The binder, an antibody Fv, covered a surface of helices and adjoining loops on the copper resistance protein CopZ from Chloracidobacterium. None of the designs was made or assayed, and all structures and binding effects were computed.

Target sequence: MREDIIEIEGMSCERCVRAVEAALRSLAGVETRRVEIGRAVVAYSPDTVSRAKVVEAIEEAGFACC

Starting design: VH: QVQLQQSGAELVRPGTSVKMSCKAAGYNFLFFYLGWIKQRPGHGLEWIGDIDQEDGETNYNEKFKVKATLTADTSSVTAYMQLSSLTSEDSAIYYCTRNTMNRPDYWGQGTLVTVSA VL: DIVMTQSPSSLAMSVGQKVTLSCKSSQSLYNSKAKVNFLAWYQQKPGQSPKMLVYFASKRASGVPDRFIGSGSGTDFTLTISSVQAEDLADYFCQQNYDEVLTFGAGTKLELK

The two are predicted to dock like this:
Amino acid sequence: MREDIIEIEGMSCERCVRAVEAALRSLAGVETRRVEIGRAVVAYSPDTVSRAKVVEAIEEAGFACC
Amino acid sequence: QVQLQQSGAELVRPGTSVKMSCKAAGYNFLFFYLGWIKQRPGHGLEWIGDIDQEDGETNYNEKFKVKATLTADTSSVTAYMQLSSLTSEDSAIYYCTRNTMNRPDYWGQGTLVTVSA
Amino acid sequence: DIVMTQSPSSLAMSVGQKVTLSCKSSQSLYNSKAKVNFLAWYQQKPGQSPKMLVYFASKRASGVPDRFIGSGSGTDFTLTISSVQAEDLADYFCQQNYDEVLTFGAGTKLELK
């Protein structure tokens, strides 16, 4: 499993944290280690999930990744 | 894919009320506010308010606080807006929106309301 | 309320030309905690609902062509269409979500010359 830190822009509140957590929870094969204002720490197998797919889920929730 | 399906056009008389619906699909209904926006020629886009479907908490534009009532039904994944005491000034297209932090990310197709004597 | 001022009010262009639309806010839209400007751009074609093109001033929404480029910060923002296509003929609105009261610009109408 690979651990990534995803920098996230547009988060300013605890509701934002819950939204990112929910988006990541909906991805099969992704373990959410921590979500806080400004970033998420996730673990996943590169064979089943790409970093791009994780980024896409966060951006679909209305945020932006660096 | 996010979809917001709004109820059909309304032709109504002054002094009555109308209630329109917005059925959501393709996303988690509880994690985004659902907003409403009025559009008519010469007045641009006006934000009416939004609702947190999780607890029913609403945030209204002061201009619309008496005019509009926002509700939601989580079991049917549907939001509603009721407009009361209709006048010709209420004739417009009304959009529902999926909002992230007060930003309309996705828009329904609109509900045309025509108030005619 | 934060006032959003768009210019020009209308513009006629030929296909292939570069278009620059202006949006100015009455106060800064930058939030240091979120590290973004809370400014979005919308396109509305005749008879259709608005569609988000750009959010956070410069982030292109999914599926939006590369020719749409948002820029600016603070109080001054632009939407650039690098090479206008026939399907780009629409009204364009900027919108702020810096505070709890959403406001839109009056729009710019883009027409084919």

Binder residues are labelled HC (heavy chain) or LC (light chain) and numbered sequentially along each chain. Each candidate was built on the running best and compared with it, and its mutations were kept only if it was predicted to improve binding.

HC L30->D was evaluated with LC V36->A, and the predicted verdict was neutral. HC position 30 made no lasting contact with either side chain. In CDR-L1, valine had rested against target E9 and G10, whereas the shorter alanine only grazed G10. New packing of HC F31 against target R18 and A19 may have offset this loss.

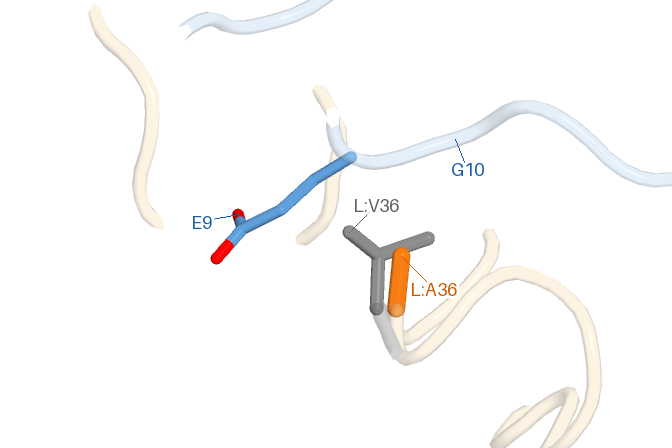
LC V36->A beside target E9 and G10, with the old side chain gray, the new one orange and target residues blue. Dashes in these pictures mark polar contacts in a single prediction; the text goes by what most predictions agree on, which may be fewer bonds.

Predicted affinity following HC D52->Y and LC Y55->D was much lower. HC D52, in CDR-H2, had formed a salt bridge with target R15, and framework LC Y55 had hydrogen-bonded to the target F63 backbone. The candidate could not be placed reliably. Bulk beside R15 or an added negative charge near target E59 could have been responsible.

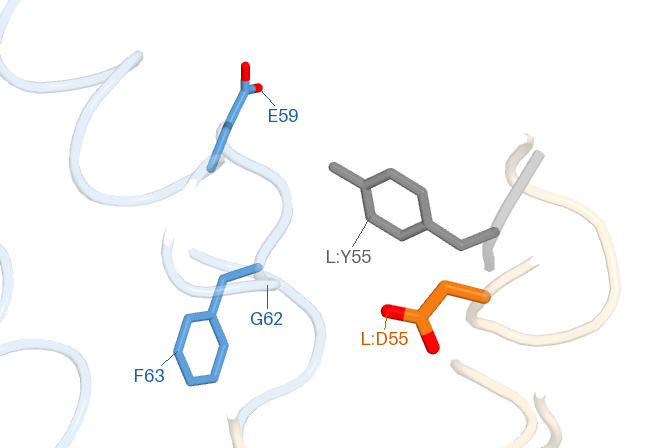
LC Y55->D with target E59, G62 and F63.

HC R98->K with LC F56->L made predicted binding weaker. HC R98, in CDR-H3, had donated a hydrogen bond to the target E60 backbone, while LC F56, in CDR-L2, had lain against target G10, F63 and A64. No dependable complex emerged. Lysine preserved the charge, but leucine lacked the broad ring face that presumably suited this patch of small and nonpolar residues.

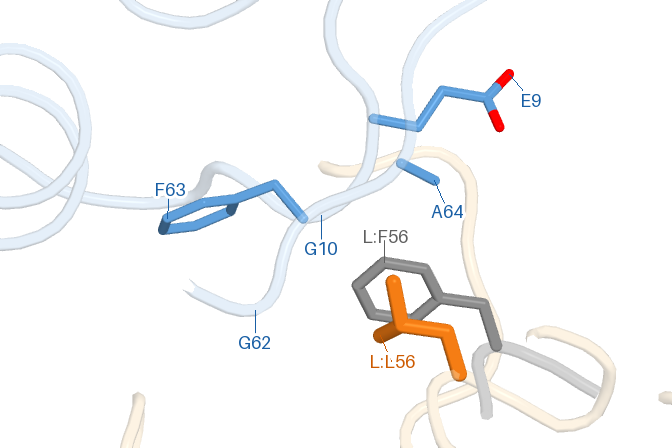
LC F56->L with target E9, G10, G62, F63 and A64.

The variant bearing HC Y33->R and LC K35->Y, modelled with the target, appeared to be a much weaker binder. HC Y33, in CDR-H1, had leaned on target R15, and LC K35 had only brushed target E9. The binding geometry became uncertain. Repulsion between the new arginine and R15 was a plausible cause, although the LC mutation was not tested separately.

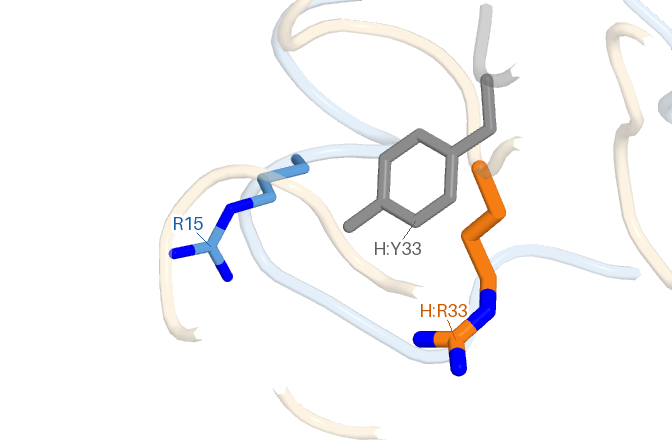
HC Y33->R beside target R15.

With HC M101->F and LC Y55->L, the predicted interaction was essentially unaffected. Methionine in CDR-H3 had contacted target C16, and phenylalanine extended this contact to R15 and F63. Leucine, lacking a hydroxyl, gave up the hydrogen bond to the target F63 backbone and merely skimmed G62. The two effects may have cancelled, or both may have been small.

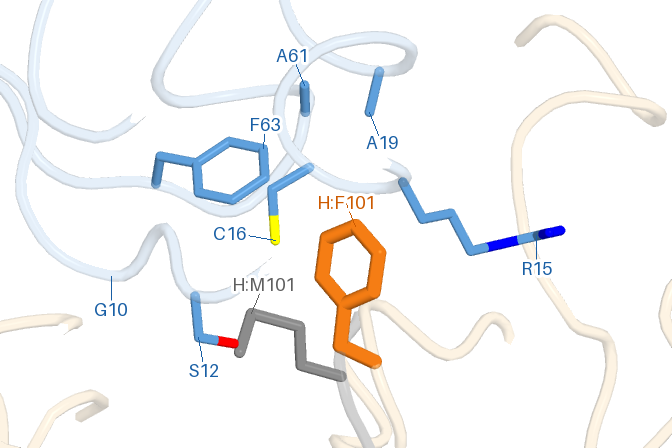
HC M101->F among target G10, S12, R15, C16, A19, A61 and F63.

Introducing HC D52->E and LC K59->T left predicted affinity about the same. The longer glutamate did not maintain the salt bridge to target R15. Threonine, in CDR-L2, lost the lysine's salt bridge to target E59 and most of its contact with A64. These charge pairs therefore seemed dispensable, as is common where water competes for them.

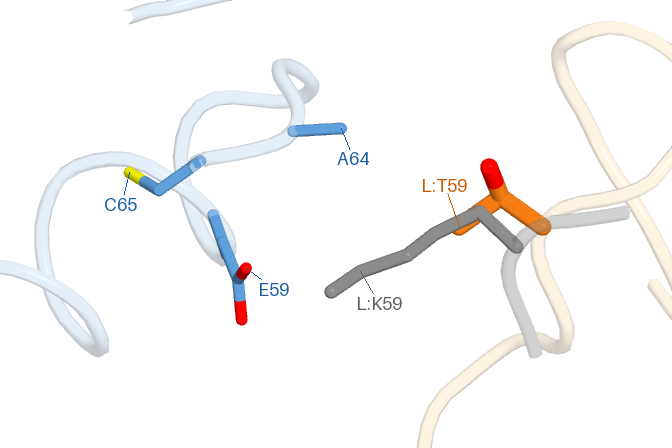
LC K59->T with target E59, A64 and C65.

For HC F32->I with HC T100->D, the computed verdict was a loss. Isoleucine, in CDR-H1, did not keep the ring's contact with target A61. Threonine, in CDR-H3, had fitted against target G62, whereas aspartate only grazed A61 and G62. A carboxylate may have been poorly suited to this helix end, where backbone carbonyls offer it little compensation for shedding water.

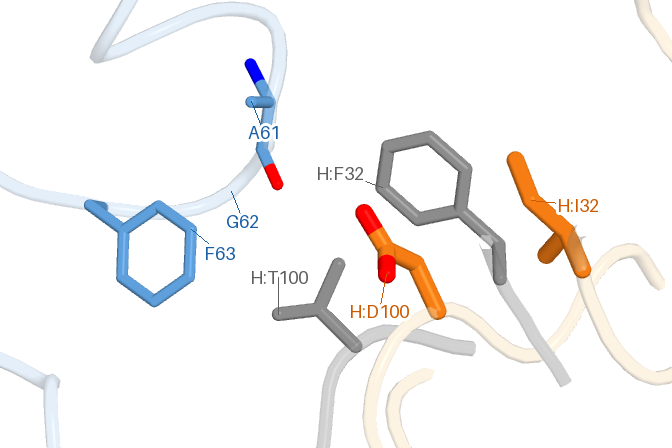
HC T100->D and HC F32->I with target A61, G62 and F63.

Affinity following HC F32->I and LC K33->I was predicted to be higher, and this candidate became the running best. HC I32 again lost contact with target A61, and HC F31 left target A22. LC K33, in CDR-L1, had touched target S12 and I37 and hydrogen-bonded to the S12 backbone; isoleucine retained only the S12 packing. These losses did not explain the gain. Comparison with the preceding candidate pointed towards LC I33, perhaps because it was easier to bury than lysine, but did not isolate it.

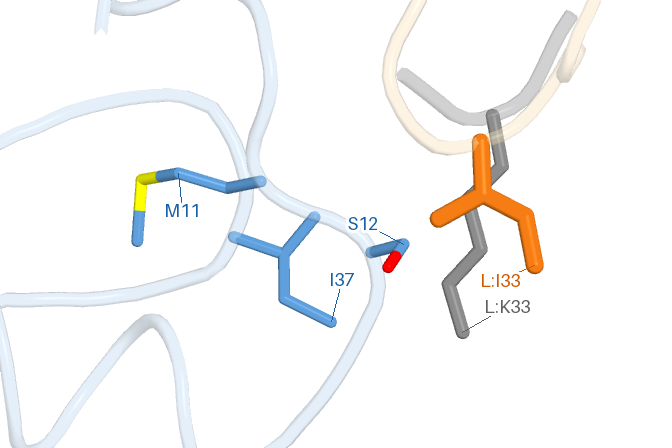
LC K33->I with target M11, S12 and I37.

HC L30->T with HC T100->W made modelled binding far weaker. In the new running best, HC L30 had rested on target A22 and HC T100 had lightly touched target A61 and G62. The candidate had no credible docked arrangement. Tryptophan may have been too large for a position so close to the target backbone.

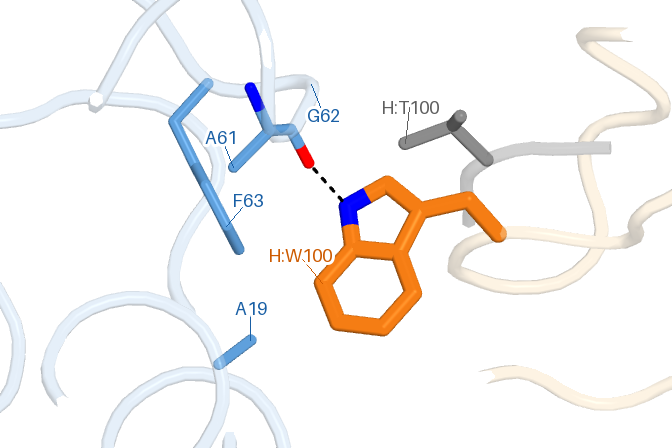
HC T100->W with target A19, A61, G62 and F63.

Modelled in complex, the variant with HC Y33->V and HC R98->Y seemed no different as a binder. HC Y33 had both packed against and hydrogen-bonded to target R15, which valine scarcely reached. HC R98 had formed a salt bridge with target E60, and tyrosine supplied no persistent replacement. Neither original contact appeared essential.

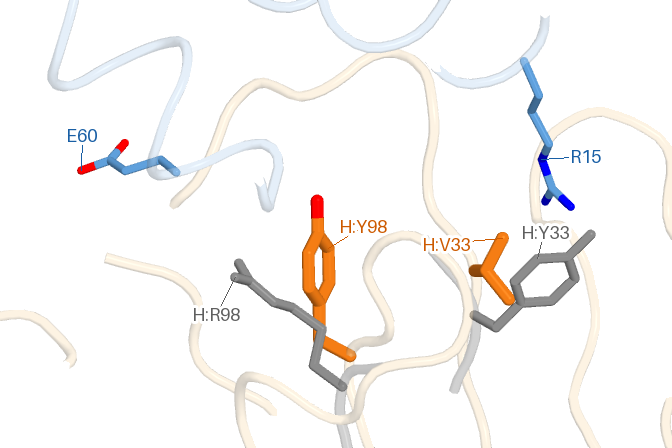
HC Y33->V and HC R98->Y with target R15 and E60.

Under HC M101->Y and LC A34->L, the interaction was predicted to be strongly disfavoured. HC M101 had nestled against target C16 and F63. LC A34, in CDR-L1, had sat against target G10, with a hydrogen bond joining their backbones. No reliable pose was obtained. Since phenylalanine had been tolerated at HC 101, suspicion fell on the added hydroxyl or on leucine crowding the backbone pairing.

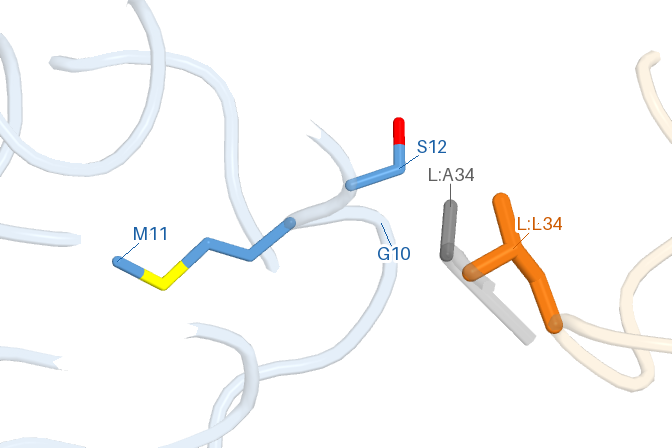
LC A34->L with target G10, M11 and S12.

Introducing HC Y33->R and LC A34->V sharply lowered predicted affinity. The original residues had engaged target R15 and G10, respectively, and the new complex could not be modelled with confidence. Arginine again brought like charges together, while branched valine may have obstructed the close approach to G10. Either could have sufficed.

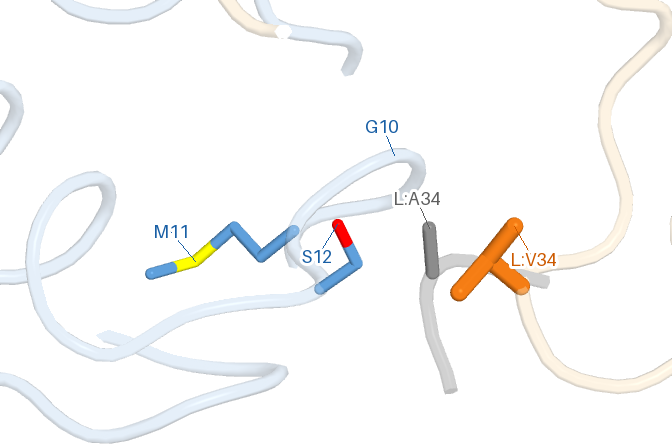
LC A34->V with target G10, M11 and S12.

HC G56->L was assessed with HC M101->I; the predicted verdict was a gain, and both passed into the running best. HC position 56, in CDR-H2, had no stable target contact before or after. Isoleucine kept the contact with target C16 and exchanged F63 for R15. HC R98 and HC N102 gained hydrogen bonds to the backbones of target E60 and G62, respectively, and HC F31 regained target A22, although LC Y55 lost its bond to target F63. The branched side chain may have seated CDR-H3 better, but an indirect contribution from HC L56 could not be excluded.

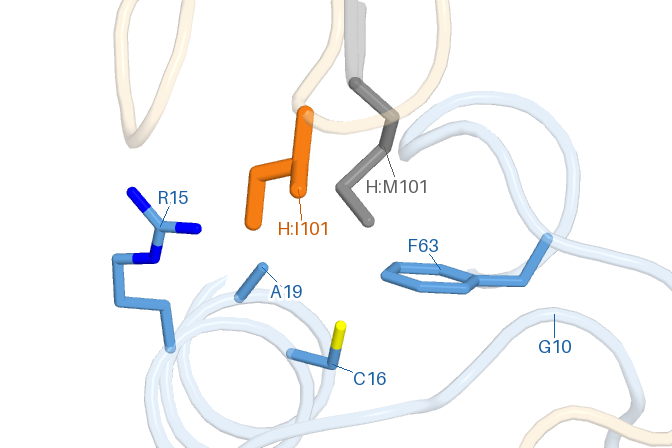
HC M101->I with target G10, R15, C16, A19 and F63.

Computed affinity following HC R98->L and LC F56->L was much lower. HC L98 lost both the salt bridge and the backbone hydrogen bond to target E60. LC L56 kept target F63 but no longer reached G10 or A64. CDR-H1 contacts also shifted, with HC F31 moving from target A19 and A22 to R15. Because tyrosine had been tolerated at HC 98, loss of the LC ring was the likelier cause, though unproven.

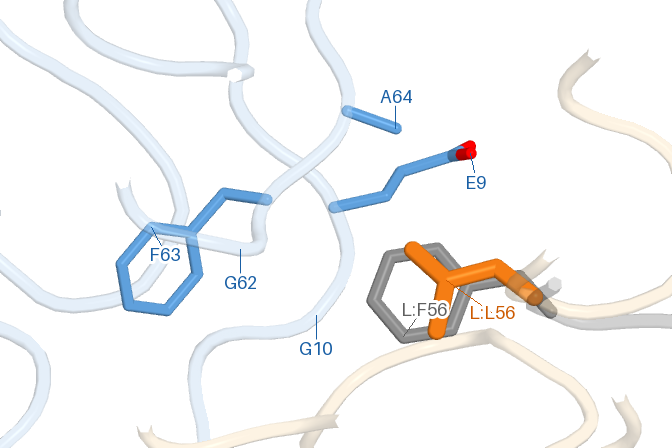
LC F56->L with target E9, G10, G62, F63 and A64.

HC F31->I with HC R103->W was predicted to make binding weaker. Isoleucine, in CDR-H1, retained target A19 and A22 but lost R18. HC R103, in CDR-H3, had lain against target G62 and hydrogen-bonded to its backbone, whereas tryptophan hardly met it. New bonds from HC N102 and LC Y55 to the backbones of target G10 and F63 apparently did not compensate.

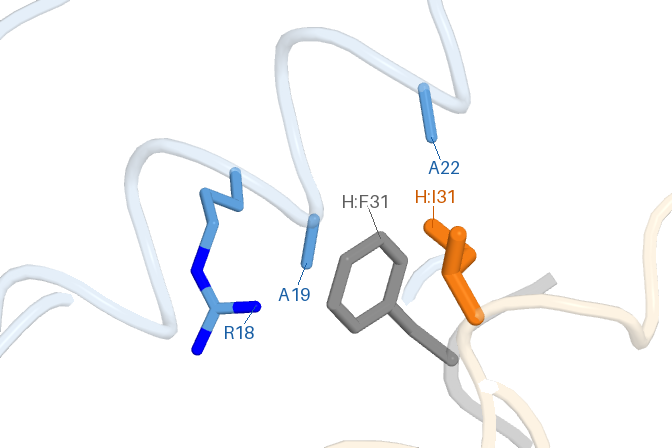
HC F31->I with target R18, A19 and A22.

The variant with LC A34->N and LC F56->M appeared in the model to be a far weaker binder. Both original residues had contacted target G10, with the ring also covering F63 and A64. The candidate's placement was unresolved. Asparagine may have crowded the backbone pairing despite its polarity, and flexible methionine may have been a poor substitute for a flat ring.

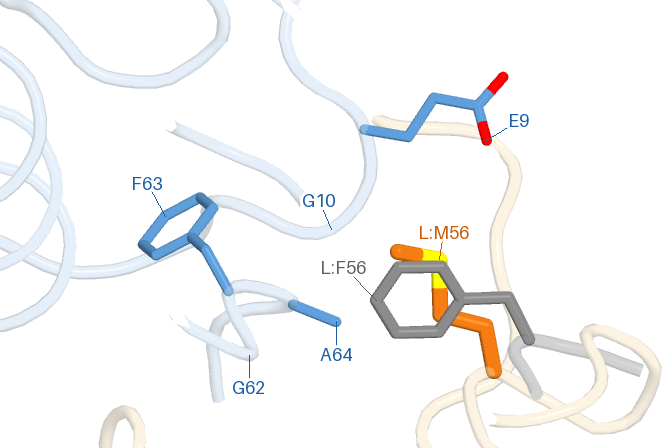
LC F56->M with target E9, G10, G62, F63 and A64.

With HC F31->N and HC I32->F, the predicted interaction was favoured, making this the running best. HC N31 traded the ring's packing against target R18, A19 and A22 for a hydrogen bond to S26, which HC N28 also engaged. The restored HC F32 met target E60, where isoleucine had made no lasting contact. HC I101 added target F63 and HC N102 bonded to the target G10 backbone, while HC R98 lost its bond to the E60 backbone. Amides plausibly suited the serine hydroxyl, but the two mutations' shares were not separable.

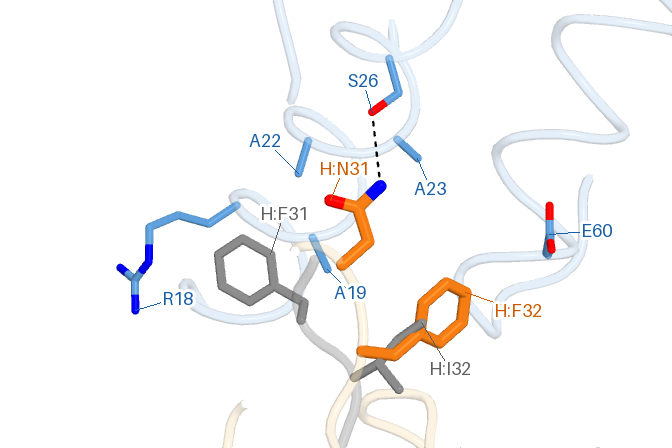
HC F31->N and HC I32->F with target R18, A19, A22, A23, S26 and E60.

Introducing LC A34->V and LC V36->R greatly reduced predicted affinity. LC A34 had fitted against target G10, M11 and S12 while pairing with the G10 backbone, and LC V36 had contacted target E9 and G10. No trustworthy complex was found. Although arginine could in principle pair with E9, both replacements added bulk against a closely fitted loop.

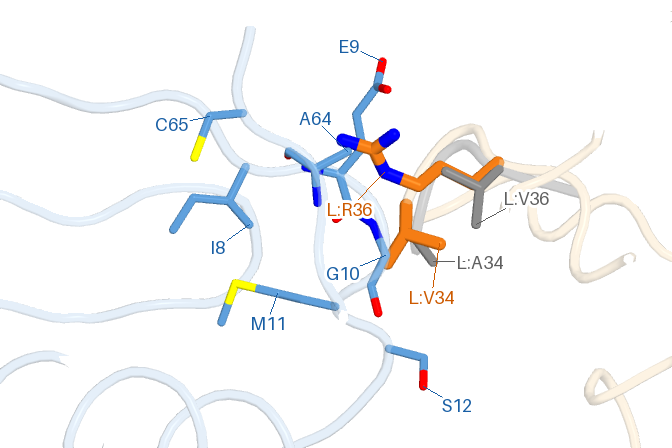
LC A34->V and LC V36->R, overlaid on the running best's pose, with target I8, E9, G10, M11, S12, A64 and C65.

The best design overall carried HC F31->N, HC G56->L, HC M101->I and LC K33->I, with HC F32 restored. Its interface was modelled confidently, and its predicted binding was far better than that of the starting design.

Final design: VH: QVQLQQSGAELVRPGTSVKMSCKAAGYNFLNFYLGWIKQRPGHGLEWIGDIDQEDLETNYNEKFKVKATLTADTSSVTAYMQLSSLTSEDSAIYYCTRNTINRPDYWGQGTLVTVSA VL: DIVMTQSPSSLAMSVGQKVTLSCKSSQSLYNSIAKVNFLAWYQQKPGQSPKMLVYFASKRASGVPDRFIGSGSGTDFTLTISSVQAEDLADYFCQQNYDEVLTFGAGTKLELK

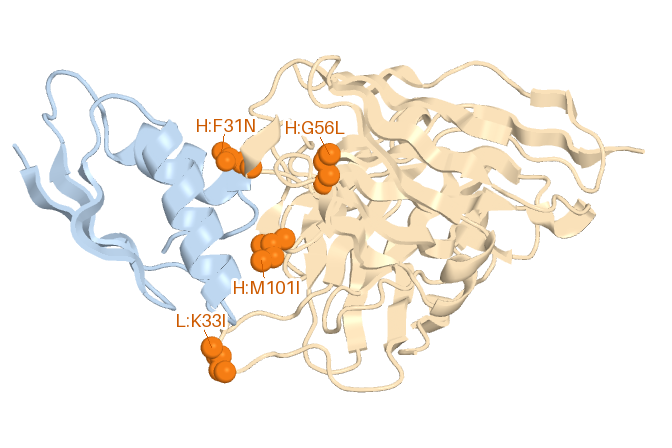
The whole final complex, with the target pale blue, the binder pale orange and side chains differing from the start as orange spheres.

Overall, the predictions favoured a close fit to the target's loop backbones, although paired mutations made each assignment an inference. Around target G10, they favoured small LC A34 and aromatic LC F56, which also covered target F63 and A64; every candidate replacing either fared worse. Hydrophobic LC I33 suited target S12 and I37, and HC I101 suited target R15, C16 and F63. At target G62, compact HC T100 and the hydrogen-bond donors HC N102 and HC R103 were favoured. Along the helices, the best design placed the amides of HC N28 and HC N31 at target S26 and the HC F32 ring at target E60. Individual salt bridges to target R15, E59 and E60 appeared expendable. The predictions argued against enlarging LC 34, removing the ring at LC 56, placing bulk or negative charge at HC 100, and setting an arginine at HC 33 opposite target R15.